User: The target is a DUF4177 domain-containing protein from an unclassified Hymenobacter.

Target sequence: MHFLFCLRPWRTLLMGLLLALGSRPAAAQLLAPSLARSYDFLTVTMVESTAKSLSKLLIAPAFNGRTEIQLDAVAAFSPGSRLDQLRRNNEVLTQSLGELSSAGWELIQVAPATLPTDKDVSVTRYLFRKAKS

Starting minibinder: MTAEEILEYLKENFPREDYEDVESLVEDAEDAGLEIISFEEVVEYLKNLVRMIRRFKREFLGQ

The predicted pose of the binder on its target:
Amino acid sequence: MHFLFCLRPWRTLLMGLLLALGSRPAAAQLLAPSLARSYDFLTVTMVESTAKSLSKLLIAPAFNGRTEIQLDAVAAFSPGSRLDQLRRNNEVLTQSLGELSSAGWELIQVAPATLPTDKDVSVTRYLFRKAKS
Amino acid sequence: MTAEEILEYLKENFPREDYEDVESLVEDAEDAGLEIISFEEVVEYLKNLVRMIRRFKREFLGQ
Repeated sequence: MHFLFCLRPWRTLLMGLLLALGSRPAAAQLLAPSLARSYDFLTVTMVESTAKSLSKLLIAPAFNGRTEIQLDAVAAFSPGSRLDQLRRNNEVLTQSLGELSSAGWELIQVAPATLPTDKDVSVTRYLFRKAKS
Repeated sequence: MTAEEILEYLKENFPREDYEDVESLVEDAEDAGLEIISFEEVVEYLKNLVRMIRRFKREFLGQ
């Protein structure tokens, strides 16, 4: 019965081949993590100032068709008005962060910008990422 | 000092492009309920504010 001996070597070769093919998923795994790490980036720059023309959220690139959102100027003389304006500005920021989050943007850094000595302007940058599909 | 006096100063001393920032400061001073001080002090603050705005736009906004 020489046919039975011929079949046994083929089973060993098929199992060896299957094991070799099974080890190839490691190459696919290396490719998949690389593709999953490709990101788009977005910045929101919050400029807080006593000057209305500077009091803005700056968004780059444009999000929902906007590159700027107007904020309230922070009152220089009236403490009561200043507090209300800061609250409204925080509400605008929070709403914008929520919209970005709902669109898949992940906040990865918040940092103050370094400016020349100017006590009337505060700049904060928010960095986001979103995985490319 | 009255809002009308400050508004006339704005028209004579600031281009229209700075009006929103200067007008907002005048309204803030009125809301504070101050007899702020002196007209000269308000004017000096306005000049410094405009200078800061122009510097910031030039250096950080590329304008």

All structures and outcomes here are model predictions, so experiments might show something different.

Does the binder edit V22A weaken the interaction with the target?

Reply: No, the predicted interaction is essentially unaffected. Neither valine nor the smaller alanine keeps a steady contact with the target from this helix 2 position. The starting design remains the baseline.

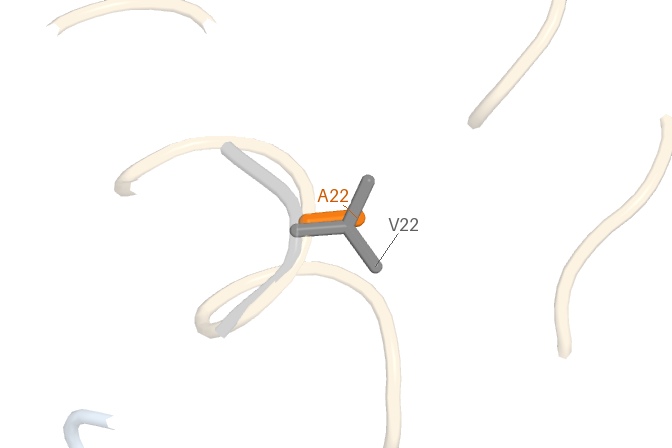
V22A is shown with the old side chain gray and the new one orange; target residues, otherwise blue, are too distant to appear. Throughout, dashed lines are the polar contacts of just the one model drawn; the text follows the consensus of the predictions, so the two can differ.

User: Is I36N predicted to improve on the baseline?

Reply: Yes, it is an improvement and is carried forward. Neither isoleucine nor the polar asparagine engages the target from this loop. Elsewhere, binder L49 gains contact with target D120, while binder D21 loses contact with target A51, so the benefit may be indirect.

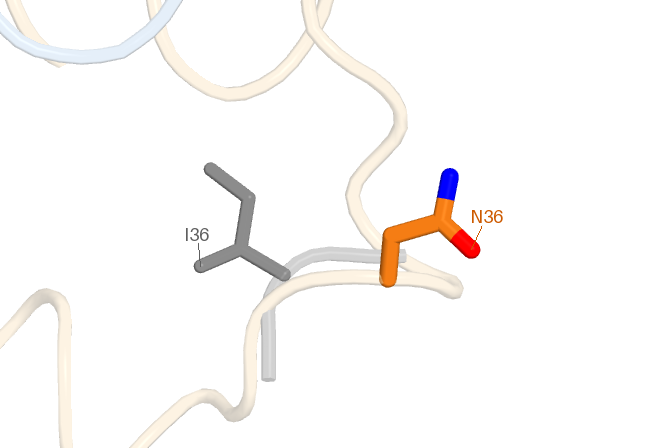
I36N is shown with the old binder laid onto the new pose and no target residue nearby.

User: In the model, does A29S tighten or loosen the complex?

Reply: It loosens the modelled complex. Binder A29, in helix 2, rests against target F77, and the serine variant cannot be placed reliably. A hydroxyl probably suits that aromatic surface less than a plain methyl group does.

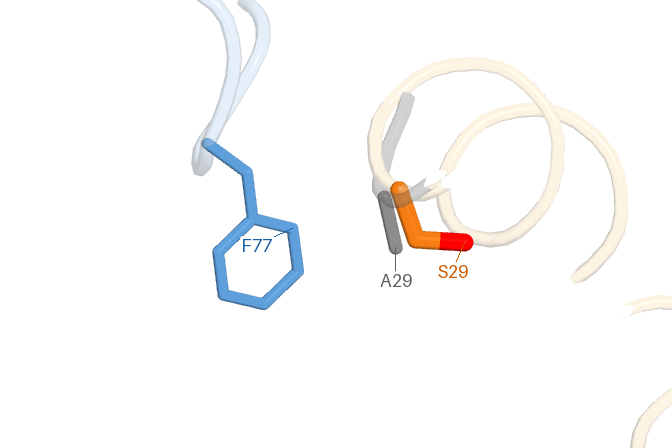
A29S is shown beside target F77.

User: Does Y45V weaken the interaction?

Reply: Yes, it greatly weakens the predicted interaction. From helix 3, binder Y45 hydrogen-bonds to target T50 and D120 and lies against A76, F77 and D120. With valine, the binding arrangement is uncertain. Its short, branched side chain may fail to reach this patch, and it generally favors helices less.

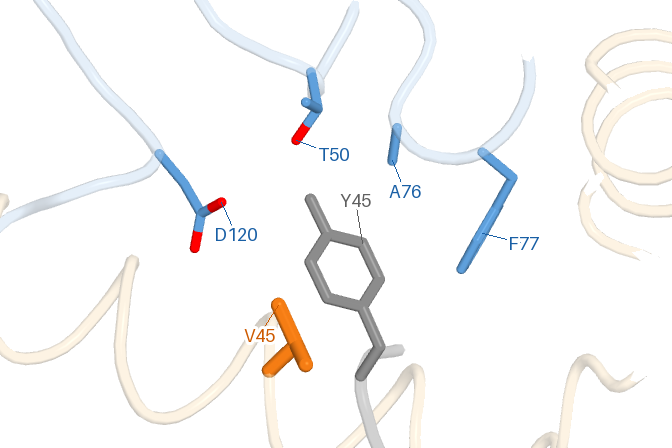
Y45V is overlaid on the earlier pose with target T50, A76, F77 and D120.

User: Is D21F expected to be an improvement?

Reply: No, it is a large predicted step backward. Binder D21, in helix 2, hydrogen-bonds to the backbone of target K52 and S53 and to the S53 side chain. Phenylalanine cannot make those bonds, which likely explains why no dependable pose emerges.

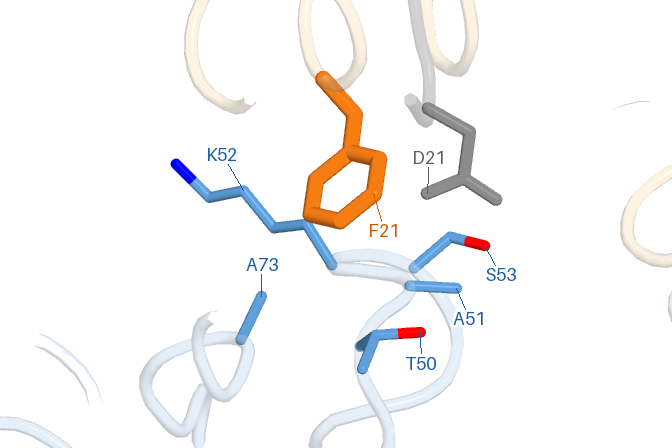
D21F is overlaid on the earlier pose with target T50, A51, K52, S53 and A73.

User: Does L49Q tighten or loosen the complex?

Reply: It loosens the computed complex. Binder L49, in helix 3, leans on target D120, while the glutamine variant's placement is unclear. Despite that charged neighbor, leucine's nonpolar packing may matter more than a potential hydrogen bond.

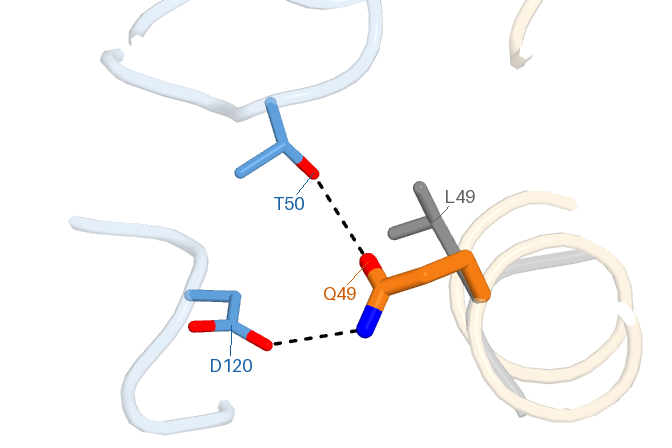
L49Q is shown with target T50 and D120.

User: Is the interaction weaker with D28L?

Reply: Yes, it is predicted to be far weaker. Binder D28, in helix 2, nestles against target A75, A76 and F77 and hydrogen-bonds to the backbone of A76, F77 and S78. The variant has no reliable pose, probably because leucine, though similar in shape, lacks the oxygens that hold this loop.

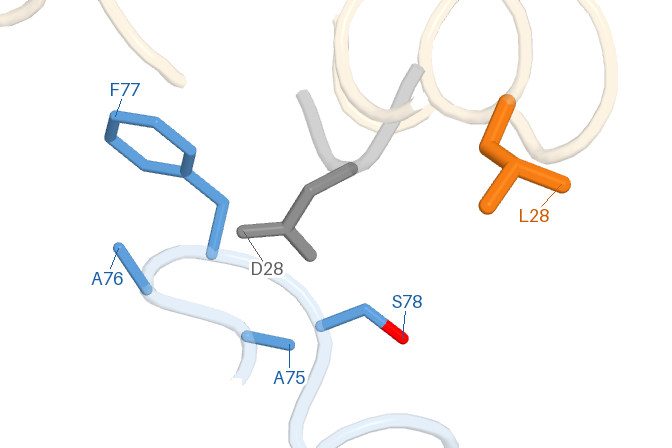
D28L is overlaid on the earlier pose with target A75, A76, F77 and S78.

User: Does L49E improve on the baseline?

Reply: No, the prediction is a large step backward. The model cannot settle where this variant sits. Glutamate would replace leucine's packing with a negative charge beside target D120, so repulsion may explain why it fares worse than neutral glutamine.

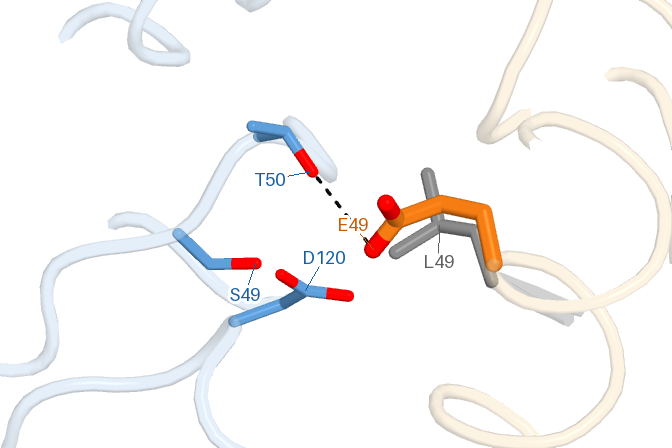
L49E is shown with target S49, T50 and D120.

User: Is the complex tighter or looser with F56I?

Reply: The modelled complex is looser. Binder F56, in helix 3, covers target V47, L54, V121 and V123, whereas isoleucine reaches only L54 and L115. Binder M52 and K57 also lose target L54, and binder L49 loses target D120. Being hydrophobic seems insufficient without the ring's breadth.

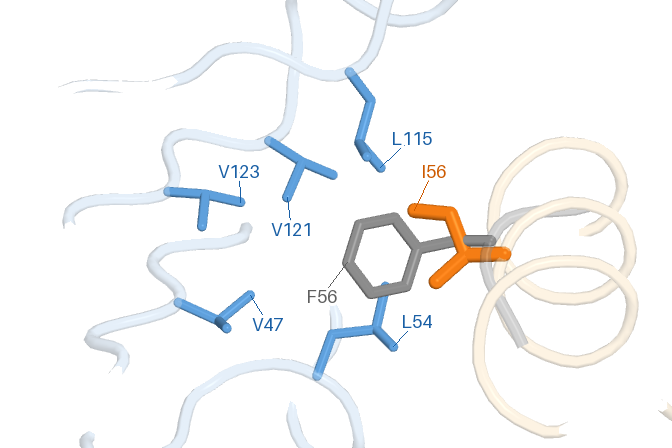
F56I is shown among target V47, L54, L115, V121 and V123.

User: Does L25Y weaken the interaction?

Reply: Yes, it weakens the predicted interaction. In the baseline, binder L25 of helix 2 only grazes target T50, A76 and F77. Tyrosine may be too bulky there, though the variant's pose is too uncertain to show a clash.

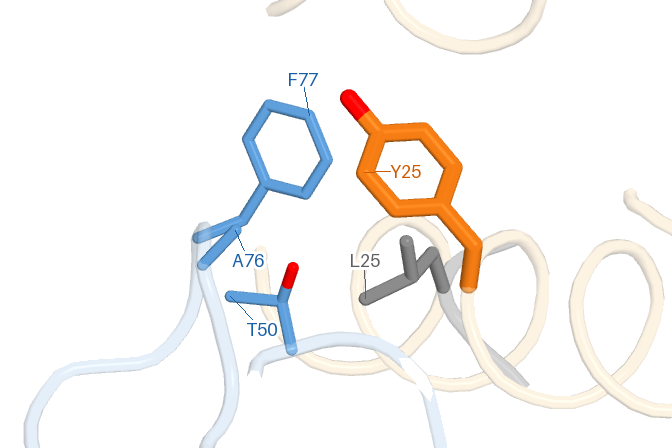
L25Y is shown with target T50, A76 and F77.

User: Is D28F predicted to beat the baseline?

Reply: No, it falls far behind, with no trustworthy pose. Like leucine, phenylalanine cannot reproduce aspartate's hydrogen bonds to the backbone of target A76, F77 and S78. Together, these trials suggest that nonpolar bulk cannot replace those bonds.

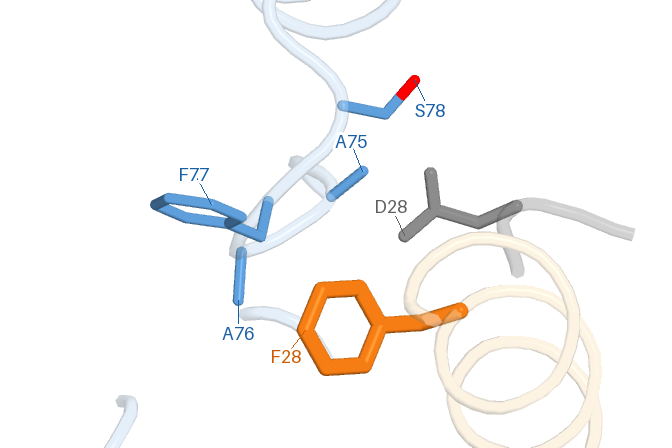
D28F is shown with target A75, A76, F77 and S78.

User: Does V42P tighten or loosen the complex?

Reply: It loosens the computed complex. Binder V42 touches target F77 from helix 3, and the proline variant has no clear placement. Proline lacks a backbone amide hydrogen and may distort the helix as well as this contact.

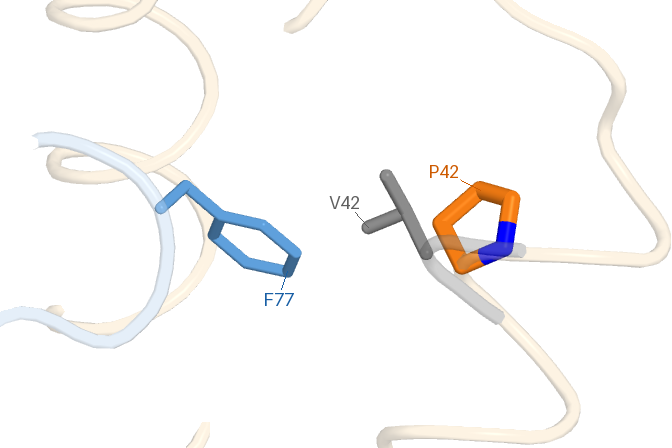
V42P is shown beside target F77.

User: Does Y45K weaken the interaction?

Reply: No, the predicted interaction tightens greatly, and Y45K joins I36N in the baseline. Lysine keeps the contact with target F77 but gives up tyrosine's hydrogen bonds to target T50 and D120. Binder E20 gains contacts with target K52 and S53, and binder S24 with target K52. Unlike valine, lysine offers a long chain and a positive charge, which may suit a site between target F77 and the acidic D120.

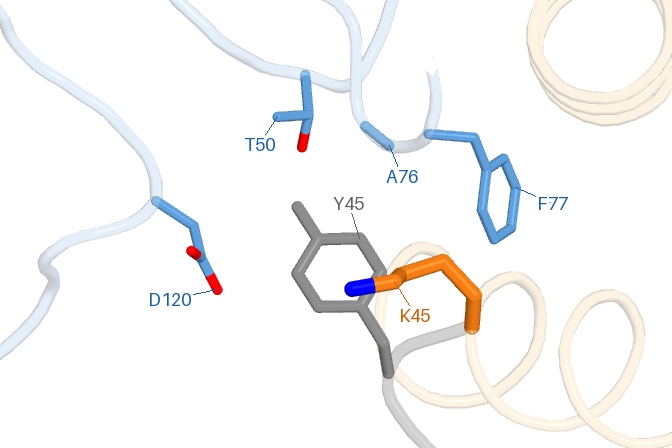
Y45K is shown with target T50, A76, F77 and D120.

User: Is F56Q an improvement on this baseline?

Reply: No, it is a large predicted setback. Phenylalanine's packing against target V47, L54, V121 and V123 gives way to glancing contacts with S49, L54, D120 and V121. Binder D21 also loses its packing against target S53. A polar amide appears poorly matched to the hydrophobic patch.

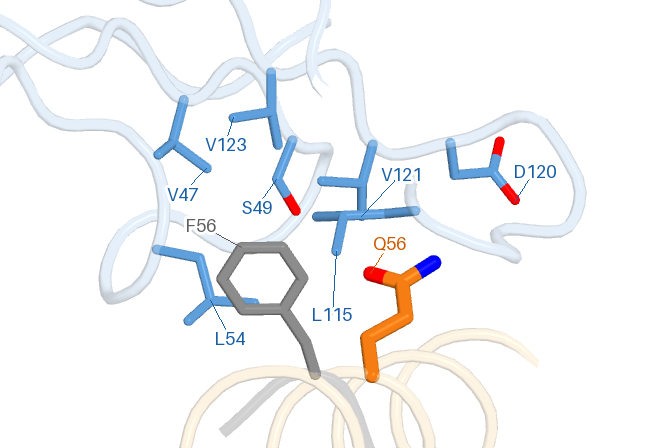
F56Q is shown among target V47, S49, L54, L115, D120, V121 and V123.

User: In the model, does Y19W tighten or loosen the complex?

Reply: It tightens the modelled complex and enters the baseline. Neither ring makes lasting contact with the target from this helix 2 position, and binder L49 loses a contact with target A51. The contacts do not explain the gain.

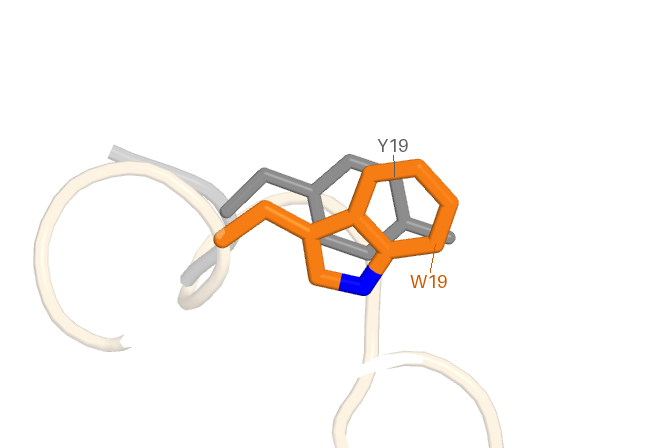
Y19W is shown with no target residue close enough to draw.

User: Does D31E weaken the interaction?

Reply: No, predicted binding is about the same, so the baseline stands. Binder D31, in helix 2, just brushes target S78 and S81, while the longer glutamate hydrogen-bonds to S81. That bond may only replace one with water.

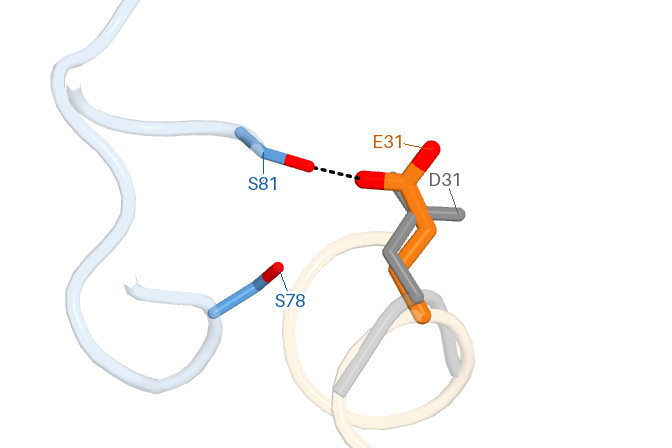
D31E is shown with target S78 and S81.

User: Which design is best overall?

Reply: The one carrying I36N, Y45K and Y19W, which has a confidently modelled interface and is predicted to bind far better than the start.

Final sequence: MTAEEILEYLKENFPREDWEDVESLVEDAEDAGLENISFEEVVEKLKNLVRMIRRFKREFLGQ

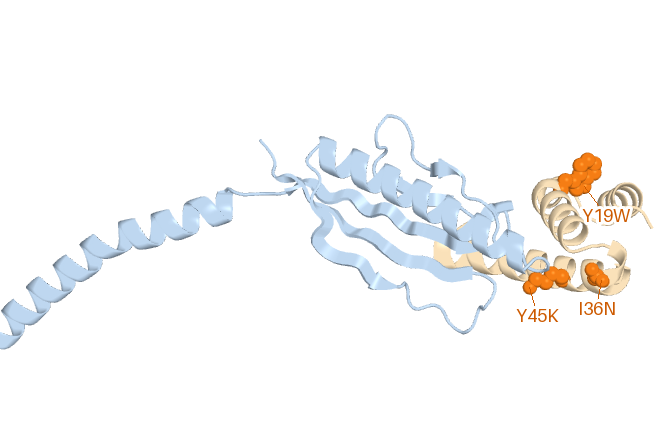
The final complex shows the target in pale blue, the binder in pale orange and the changed side chains as orange spheres.

User: What does this target want from a binder?

Reply: The predictions favor aspartates at binder positions 21 and 28, hydrogen-bonding to the target backbone at K52 and S53 and from A76 to S78. They also favor nonpolar packing around target F77, including a small alanine at binder position 29.

On helix 3, they favor a broad aromatic ring at position 56 against target V47, L54, V121 and V123, with binder M52, I53 and F60 extending the hydrophobic contact. Leucine suits binder position 49, and positive charge suits the nearby target acids: in the final model, binder K45 and R55 form salt bridges with target D120 and D118, respectively.

In the binder, the predictions disfavor hydrophobic replacements at 21 or 28, tyrosine at 25, serine at 29, proline at 42, valine at 45, glutamine or especially glutamate at 49, and smaller or polar side chains at 56.